# Mutating a nanobody against Schizosaccharomyces Mis18

A loop phenylalanine stood out among the valines and acidic side chains of the binding site on Mis18, a kinetochore protein from Schizosaccharomyces. The binder was a 118-residue nanobody, numbered here sequentially rather than by an antibody scheme.

Target sequence: MSQTETSHSGYIDFKKESQPSVFQCKKCFQIVGDSNAWVISHREYLSFTLSDAVENSVRVEDTFKRSDDGLCVYSELSCTRCNEVIGKVYNSTPIYLDDIRDMYTFSMDKLQAYQLGNKTVNPEGLTRYQVDLEMREDIIKLKSFCLSLYEKFELHDETLRSVKETISSLKKPKIEGKEGKKEKARTYSKRTRK

Starting nanobody: QVQLVESGGGLVQPGGSLRLSCVDSRSDVTYIKANWYRQAPGKERELVAALFKNGNTAYADSVKGRFTISRDNAKNTVYLQMRDLKPEDTAVYYCNLRTKGGGSEDPWGQGTQVTVSS

The predicted pose of the binder on its target:
């Protein structure tokens, strides 16, 4: 997280986040989107999905196609500059893919990532970005799971506390002082005579 | 609450034309995608035309070149212009206006009947 100070700024933000990545067509380098629009990636399909694309950078082809497994209907996405097919828009999906429906899903092998302020294209940028996002998603899931466990623990602890109080109430001396005082008094009386 | 009202259907002879309209009761919602589906008796509902927010369109092969989807944002209305109608275009036509990608099921309206017969 180092930030090069600009010559015109006296302001330093120690929590400034990393610059977004820009996605370009690998063939012609036209910019088609950036990581601010990131939705999800699917490693098994070697693809990632953006909620938006740069205006006039991609063309949705005008023919519907059906996926090989028959479960999806999609339209191909082409780069407007070089006409290379670079992705898909899924028009119909099963429920487990509904998070990509009607969004821009790009093929990883057709794009490259470029981080703003970086003079070189990082050929591993898309893969690293995907891994980082997957790790963030896993952390969020783990936090949610831990909160659920904590809530269950609190309920169990409260139940145990209630049981302990109930057991303590059952063991509290009943008014045995009255019964014990009688025995003590009888014993005492015996002992005192004379 | 979303209410979609399709209109403009009717009986037409082969080769004829119809223009379907789809109006959403919500007047100021920005749509990311507009779709037209159709369902013929005994068949599954199929997607026939889509209009994306960037202006791109896509069509089923069976209607390409004959159908045109368009939008009038001032009237919050999506149109399906159908030309050179054929008996196989006979179906109930439904519109679908998406406000965001992913996630939610879209409500279906009652649709508008298009019948093409000689």
């Amino acid at each position: 997280m180092s930030q090069t100070e600009t010559s015109h700024s006296g302001y330093i933000d120690f929590k400034k986040e990393s610059q977004p990545s820009v996605f370009q067509c690998k063939k012609c380098f036209q910019i088609v989107g950036d990581s601010n629009a990131w939705v999800i990636s699917h490693r098994e399909y070697l693809s990632f999905t953006l909620s938006d694309a740069v205006e006039n950078s991609v063309r949705v082809e005008d023919t519907f196609k059906r996926s090989d497994d028959g479960l999806c209907v999609y339209s191909e996405l082409s780069c407007t500059r070089c006409n290379e097919v670079i992705g898909k828009v899924y028009n119909s999906t099963p429920i487990y893919l509904d998070d990509i429906r009607d969004m821009y899903t790009f093929s990883m092998d057709k794009l490259q990532a470029y981080q703003l302020g970086n003079k070189t294209v990082n050929p591993e940028g898309l893969t690293r970005y995907q891994v980082d996002l997957e790790m963030r998603e896993d952390i969020i899931k783990l936090k949610s799971f831990c909160l659920s466990l904590y809530e269950k623990f609190e309920l169990h602890d409260e139940t145990l506390r209630s049981v302990k109080e109930t057991i303590s109430s059952l063991k509290k001396p009943k008014i045995e002082g009255k019964e014990g005082k009688k025995e003590k008094a009888r014993t005492y009386s015996k002992r005192t005579r004379k | 609450q979303v209410q979609l009202v399709e209109s403009g259907g009717g009986l037409v002879q082969p080769g004829g034309s119809l223009r379907l309209s789809c109006v959403d009761s919500r007047s100021d919602v920005t749509y990311i995608k507009a779709n037209w589906y159709r369902q013929a008796p005994g068949k599954e509902r199929e997607l026939v035309a889509a209009l994306f927010k960037n202006g791109n369109t896509a069509y089923a092969d069976s209607v390409k070149g004959r159908f045109t989807i368009s939008r009038d944002n001032a009237k919050n209305t999506v149109y399906l212009q159908m030309r050179d109608l054929k008996p196989e275009d006979t179906a109930v036509y439904y519109c679908n206006l998406r406000t965001k990608g992913g996630g939610s099921e879209d409500p279906w309206g009652q649709g508008t009947q298009v019948t093409v017969s000689s």

Every structure and binding outcome described here was computed, and none was measured.

In the starting model, the nanobody's L47, A50, A58 and A60 gathered against that phenylalanine, target F64. Its F52 rested on target V60 and V89, while its K33 and R98 formed salt bridges with target D102. Each mutant was built on the best design so far, called the baseline, and compared with it. All mutations were in the nanobody.

## K33Y + N54D

Predicted binding was much weaker with K33Y + N54D, and the baseline stood. In CDR1, K33 had paired with target D102 and hydrogen-bonded to target N91, whereas N54 in CDR2 only grazed target V58. The mutant could not be placed reliably. Tyrosine cannot form a salt bridge, and aspartate added negative charge facing an acidic site, so either mutation could have been responsible.

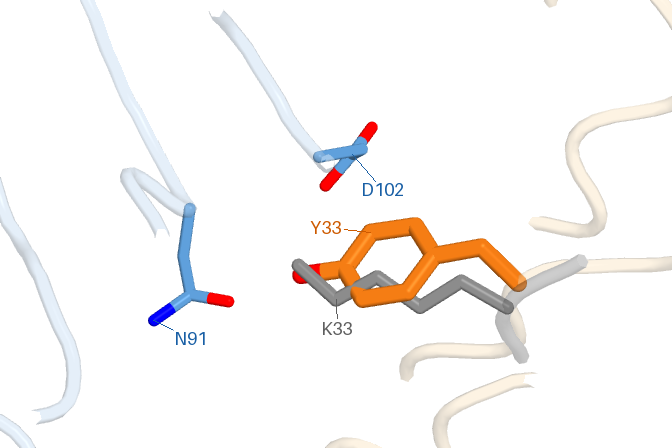
K33Y laid onto the baseline pose near target N91 and D102, with the old side chain gray, the new one orange and target residues blue. Dashes in these pictures mark polar contacts in a single prediction; some don't hold up in repeat predictions, and the text doesn't count them.

## A50P

Computed binding went down with A50P, which was discarded. The CDR2 alanine had packed against target F64, but the proline mutant had no dependable pose. Proline restricts the backbone and lacks an amide hydrogen, so it may have distorted this part of the nanobody.

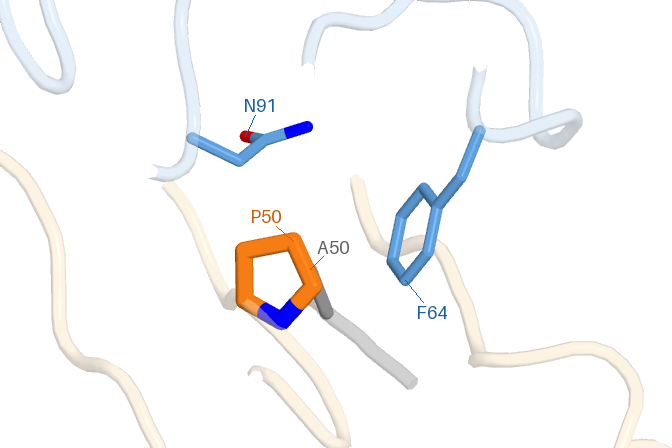
A50P with target F64 and N91.

## K33R + A50L

The pair K33R + A50L was predicted to be severely damaging and was dropped. No convincing complex emerged to preserve the contacts of K33 with target N91 and D102, or of A50 with target F64. Arginine kept the charge and leucine stayed nonpolar, but both were larger. Crowding was a plausible cause, although it could not be assigned to one position.

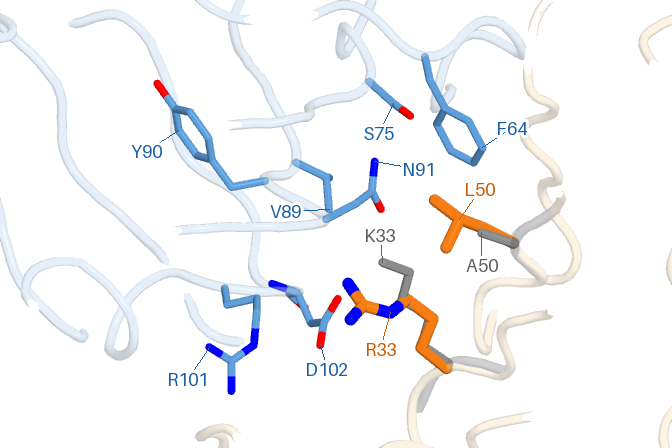
K33R + A50L laid onto the baseline pose among target residues including F64, N91 and D102.

## T57R + Y59D

Predicted binding was stronger with T57R + Y59D, and this mutant became the baseline. Neither new CDR2 side chain made much contact. Nanobody T57 had brushed target V60, E61 and D62, and R57 merely brushed V60. Nanobody Y59 had shared backbone hydrogen bonds with target D62 and F64, whereas D59 only skimmed D62.

The pose shifted, however. Nanobody I32 now packed on target S51, F52 reached target Y104, and N54 hydrogen-bonded to the same tyrosine. In exchange, nanobody A50 left target F64, A58 stopped packing on target D62, and K64 lost its hydrogen bond to target T63. The gain probably came from this reseating, though the share of each mutation was unclear.

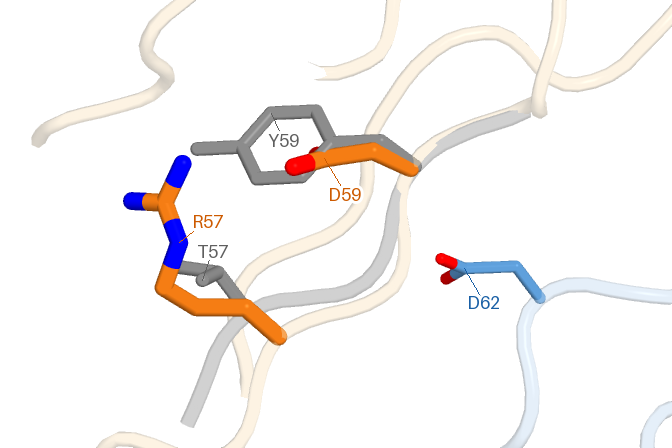
T57R + Y59D near target D62, with the old binder laid onto the new pose.

## S104G

S104G sent computed binding sharply down and was not kept. This CDR3 serine had packed on target I95 and hydrogen-bonded to target D98 through both backbone and side chain. With glycine, the binding mode became uncertain. Removing the side chain while making the loop more flexible may have loosened its hold on D98.

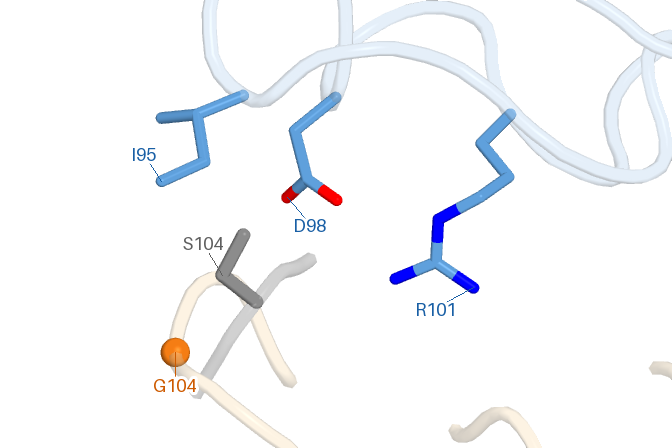
S104G with target I95, D98 and R101.

## I32Y + G103S

Combining I32Y + G103S made predicted binding far weaker, leaving the baseline unchanged. In CDR1, I32 had rested on target S51, and in CDR3, G103 had lightly touched target D98 and R101. The mutant found no clear seat. Tyrosine may have been too bulky, or serine may have disfavored a backbone shape open to glycine.

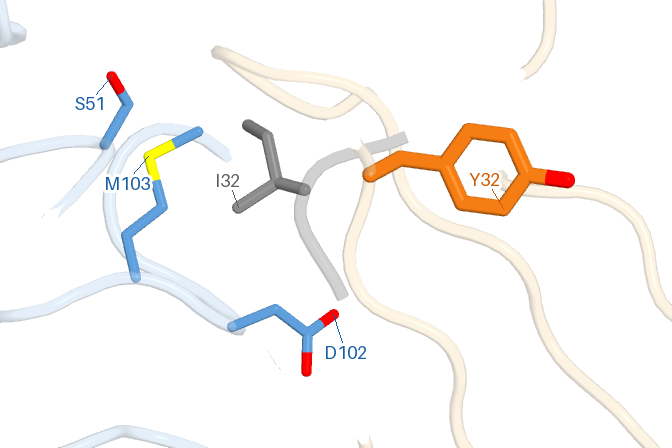
I32Y laid onto the baseline pose beside target S51, D102 and M103.

## R98V

R98V was predicted to be highly damaging and was rejected. In CDR3, R98 had packed on target D102 and hydrogen-bonded to the backbones of target D98 and R101, despite lying near the positive charge of R101. Valine removed that repulsion but could neither reach as far nor donate side-chain hydrogen bonds, and no reliable pose remained. The arginine's contacts apparently outweighed its electrostatic cost.

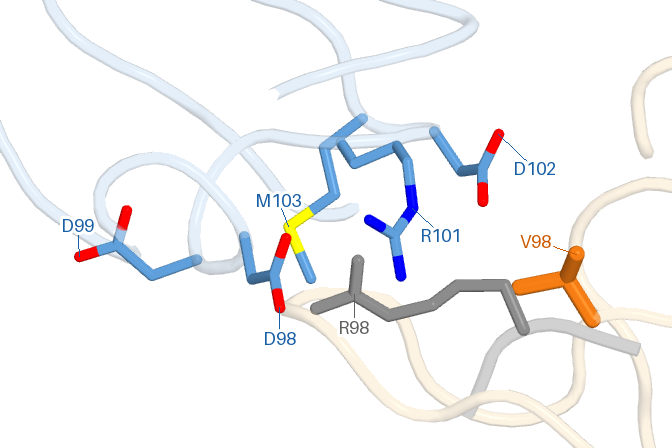
R98V with target residues including D98, R101 and D102.

## I32K

Computed binding fell steeply with I32K, so isoleucine stayed. Its packing against target S51 gave way to a poorly defined complex. Although target D102 lay nearby, a positive charge did not help, perhaps because this position needed compact nonpolar contact and lysine is costly to shield from water.

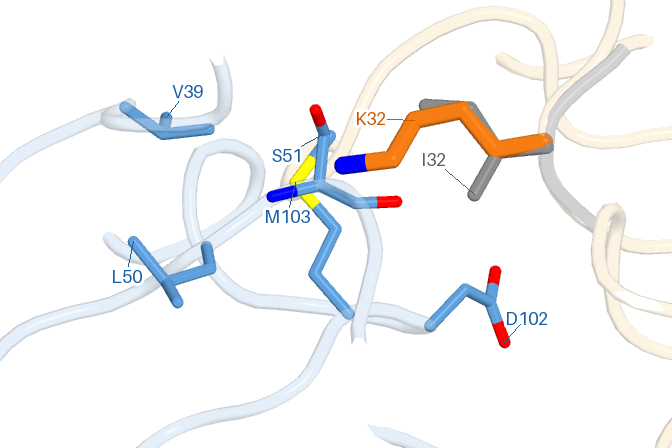
I32K laid onto the baseline pose near target residues including S51, D102 and M103.

## N96S

N96S was predicted to be advantageous and was carried into the baseline. Neither asparagine nor serine at this CDR3 position touched the target consistently, and nanobody S104 actually lost its side-chain hydrogen bond to target D98. The contacts did not explain the gain, which may have arisen within the nanobody.

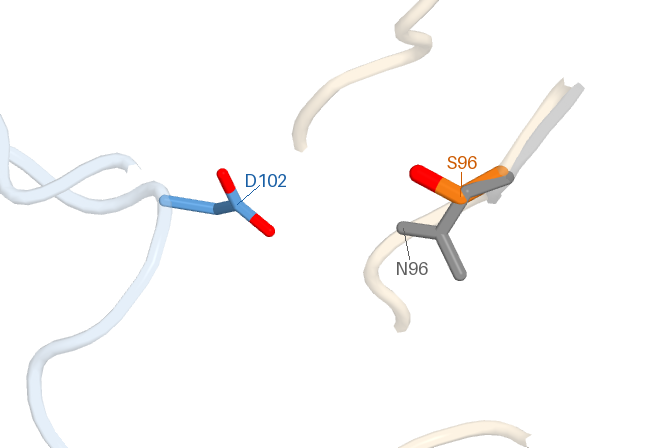
N96S with target D102.

## R57T

Reverting to threonine with R57T made predicted binding much weaker, and arginine was retained. R57 had only glanced against target V60 and D62, yet without it the nanobody had no trustworthy placement. The arginine therefore mattered in this background, for reasons its direct contacts did not reveal. It may have offset the negative charge of nanobody D59 or the nearby acidic target loop.

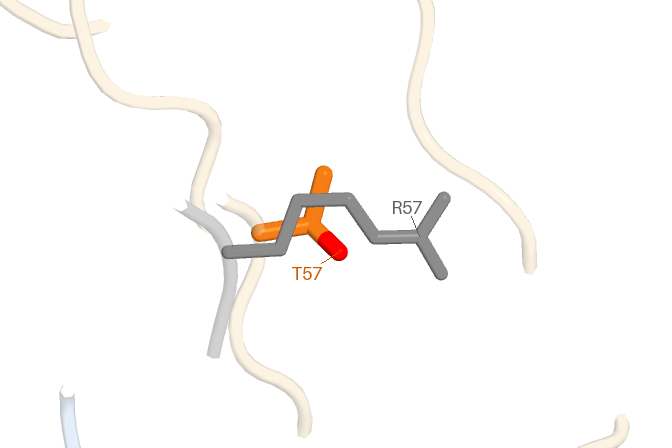
R57T laid onto the baseline pose, with no target residue close enough to be drawn.

## F52V

With F52V, computed binding dropped heavily, and the mutant was set aside. The CDR2 phenylalanine had covered target V60, V89 and Y104, whereas the valine mutant did not settle into a clear pose. Valine was still hydrophobic but was probably too short to span this patch.

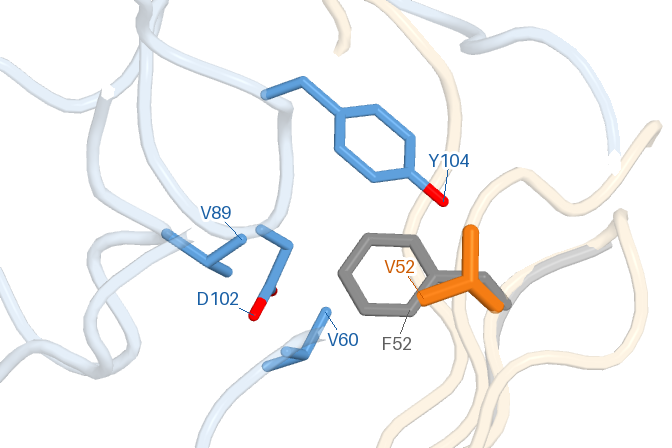
F52V laid onto the baseline pose with target V60, V89, D102 and Y104.

## A58N

Computed binding went up with A58N, which joined T57R, Y59D and N96S in the baseline. The CDR2 alanine had made only marginal contact with target V60, E61 and D62. Asparagine packed on target V60 and hydrogen-bonded to target S75. Its extra length and amide group seemed to suit a spot where a nonpolar side chain lay close to a hydroxyl.

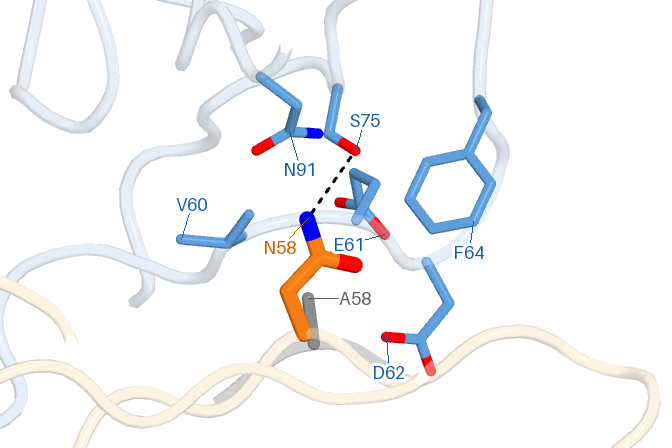
A58N among target residues including V60, D62 and S75.

## F52A + R57K

The double mutant F52A + R57K had far weaker predicted binding and was abandoned. Alanine removed the ring that had lain on target V60, V89 and Y104, while lysine kept the charge of an arginine that scarcely met the target. No credible pose resulted. Given F52V, loss of the ring could have sufficed, so this mutant said little about lysine at position 57.

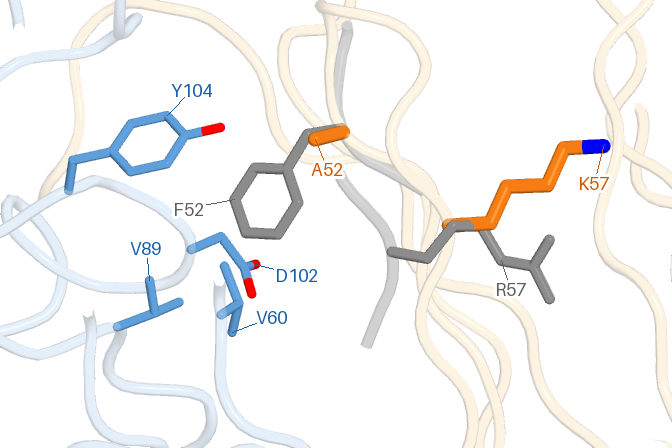
F52A + R57K laid onto the baseline pose with target V60, V89, D102 and Y104.

## F52Y

F52Y was predicted to be strongly damaging, and phenylalanine remained. Tyrosine still packed on target V60, V89 and Y104, and nanobody D106 even gained a salt bridge to target R101, so the contacts did not account for the loss. One possibility was that the added hydroxyl sat in a largely nonpolar space without a good partner. Together with F52V, this suggested a need for both an aromatic ring and a nonpolar tip.

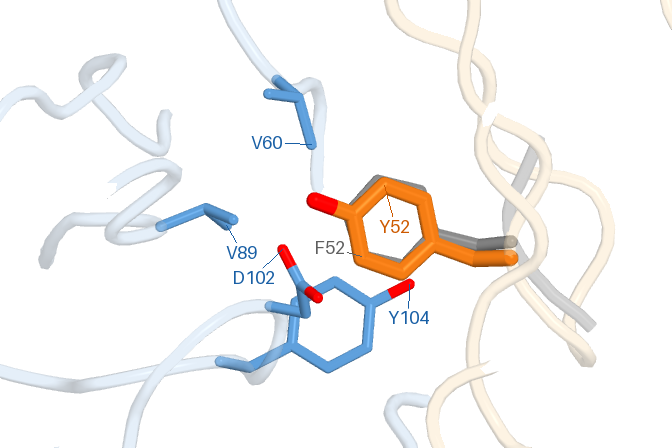
F52Y with target V60, V89, D102 and Y104.

## N54M + N58S

Computed binding went far down with N54M + N58S, and both CDR2 asparagines were kept. N54 had hydrogen-bonded to target Y104 and the backbone of target A53, while N58 had engaged target V60 and S75. The mutant's position was unresolved. Methionine could not reproduce the amide's hydrogen bonds and serine may have been too short, but their effects were not separated.

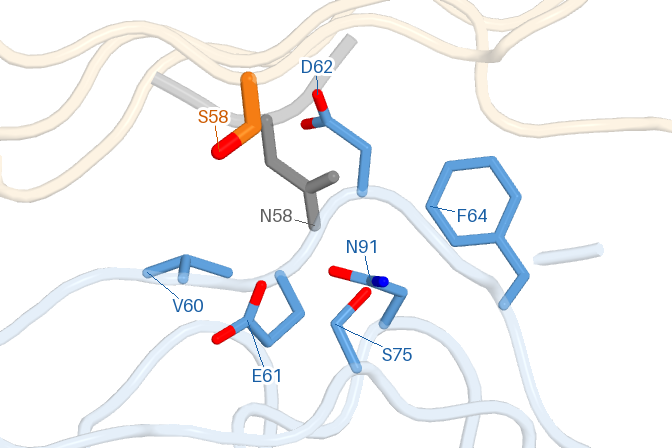
N58S laid onto the baseline pose among target residues including V60 and S75.

## N35K + N56L

Predicted binding was greatly weakened by N35K + N56L, which was not adopted. In CDR1, N35 had only just reached target D102. In CDR2, N56 had packed on target V60 and hydrogen-bonded to target Y104 and the backbone of target V58. Modelling gave no firm complex. Leucine lacked the polar group for those bonds, and lysine may have crowded its surroundings, so either could have contributed.

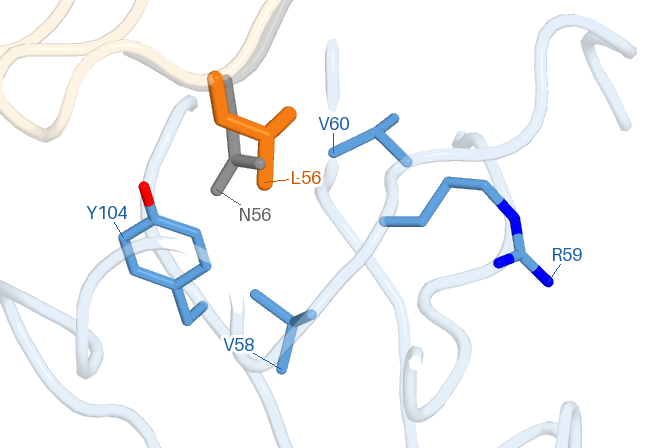
N56L with target V58, R59, V60 and Y104.

## N35Y

On its own, N35Y was predicted to be very damaging, and the baseline held. Nanobody N35 had little contact to lose beyond a slight touch on target D102, yet the mutant lacked a reliable pose. Tyrosine, like the lysine tried before it, may have been too large for this position.

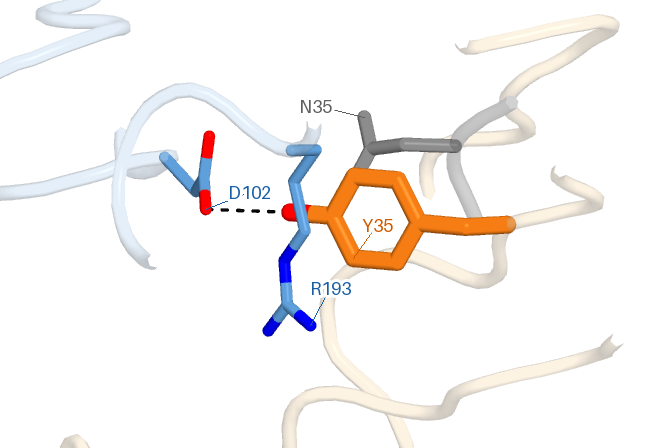
N35Y with target D102 and R193.

## I32L

I32L was predicted to be tolerated, with essentially unchanged binding, and did not displace the baseline. Isoleucine had by now packed on target S51 and M103, while leucine kept only the S51 contact. Set beside the lysine and tyrosine mutants, this suggested that moderate size and aliphatic character mattered more than exact branching.

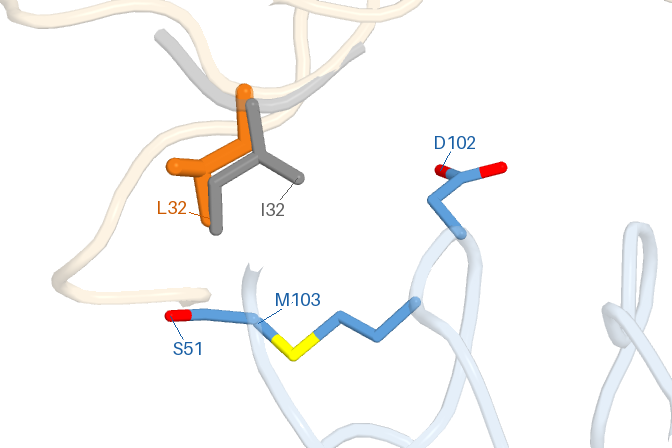
I32L with target S51, D102 and M103.

## The resulting design

The best design carried T57R + A58N + Y59D + N96S. Its predicted binding was far stronger than that of the starting nanobody, and its interface was modelled with confidence.

Final nanobody: QVQLVESGGGLVQPGGSLRLSCVDSRSDVTYIKANWYRQAPGKERELVAALFKNGNRNDADSVKGRFTISRDNAKNTVYLQMRDLKPEDTAVYYCSLRTKGGGSEDPWGQGTQVTVSS

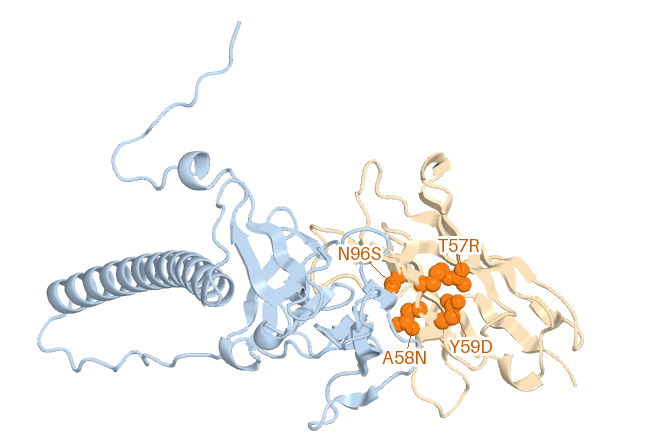
The whole final complex, with the target pale blue, the binder pale orange and side chains that differ from the start as orange spheres.

## What Mis18 asked of a binder

The predictions favored phenylalanine at nanobody position 52, covering target V60, V89 and Y104. Around it, asparagines at 54, 56 and 58 supplied hydrogen bonds to target Y104, S75 and the backbone, although only N58 was tested alone. Nanobody L47 and A60, never mutated, covered target F64.

Near target D102, the favored design kept nanobody K33 for a salt bridge and R98 for hydrogen bonds to the target backbone, with S104 against target D98. Position 32 suited isoleucine or leucine beside target S51. Arginine at 57, alongside D59, and serine at 96 were preferred despite little or no direct contact.

The predictions argued against a smaller or hydroxyl-bearing side chain at nanobody position 52, lysine at 32, bulk at 35, proline at 50, valine at 98 and glycine at 104. Overall, they favored a closely fitted nonpolar center bordered by hydrogen-bonding side chains, with positive charge facing target D102.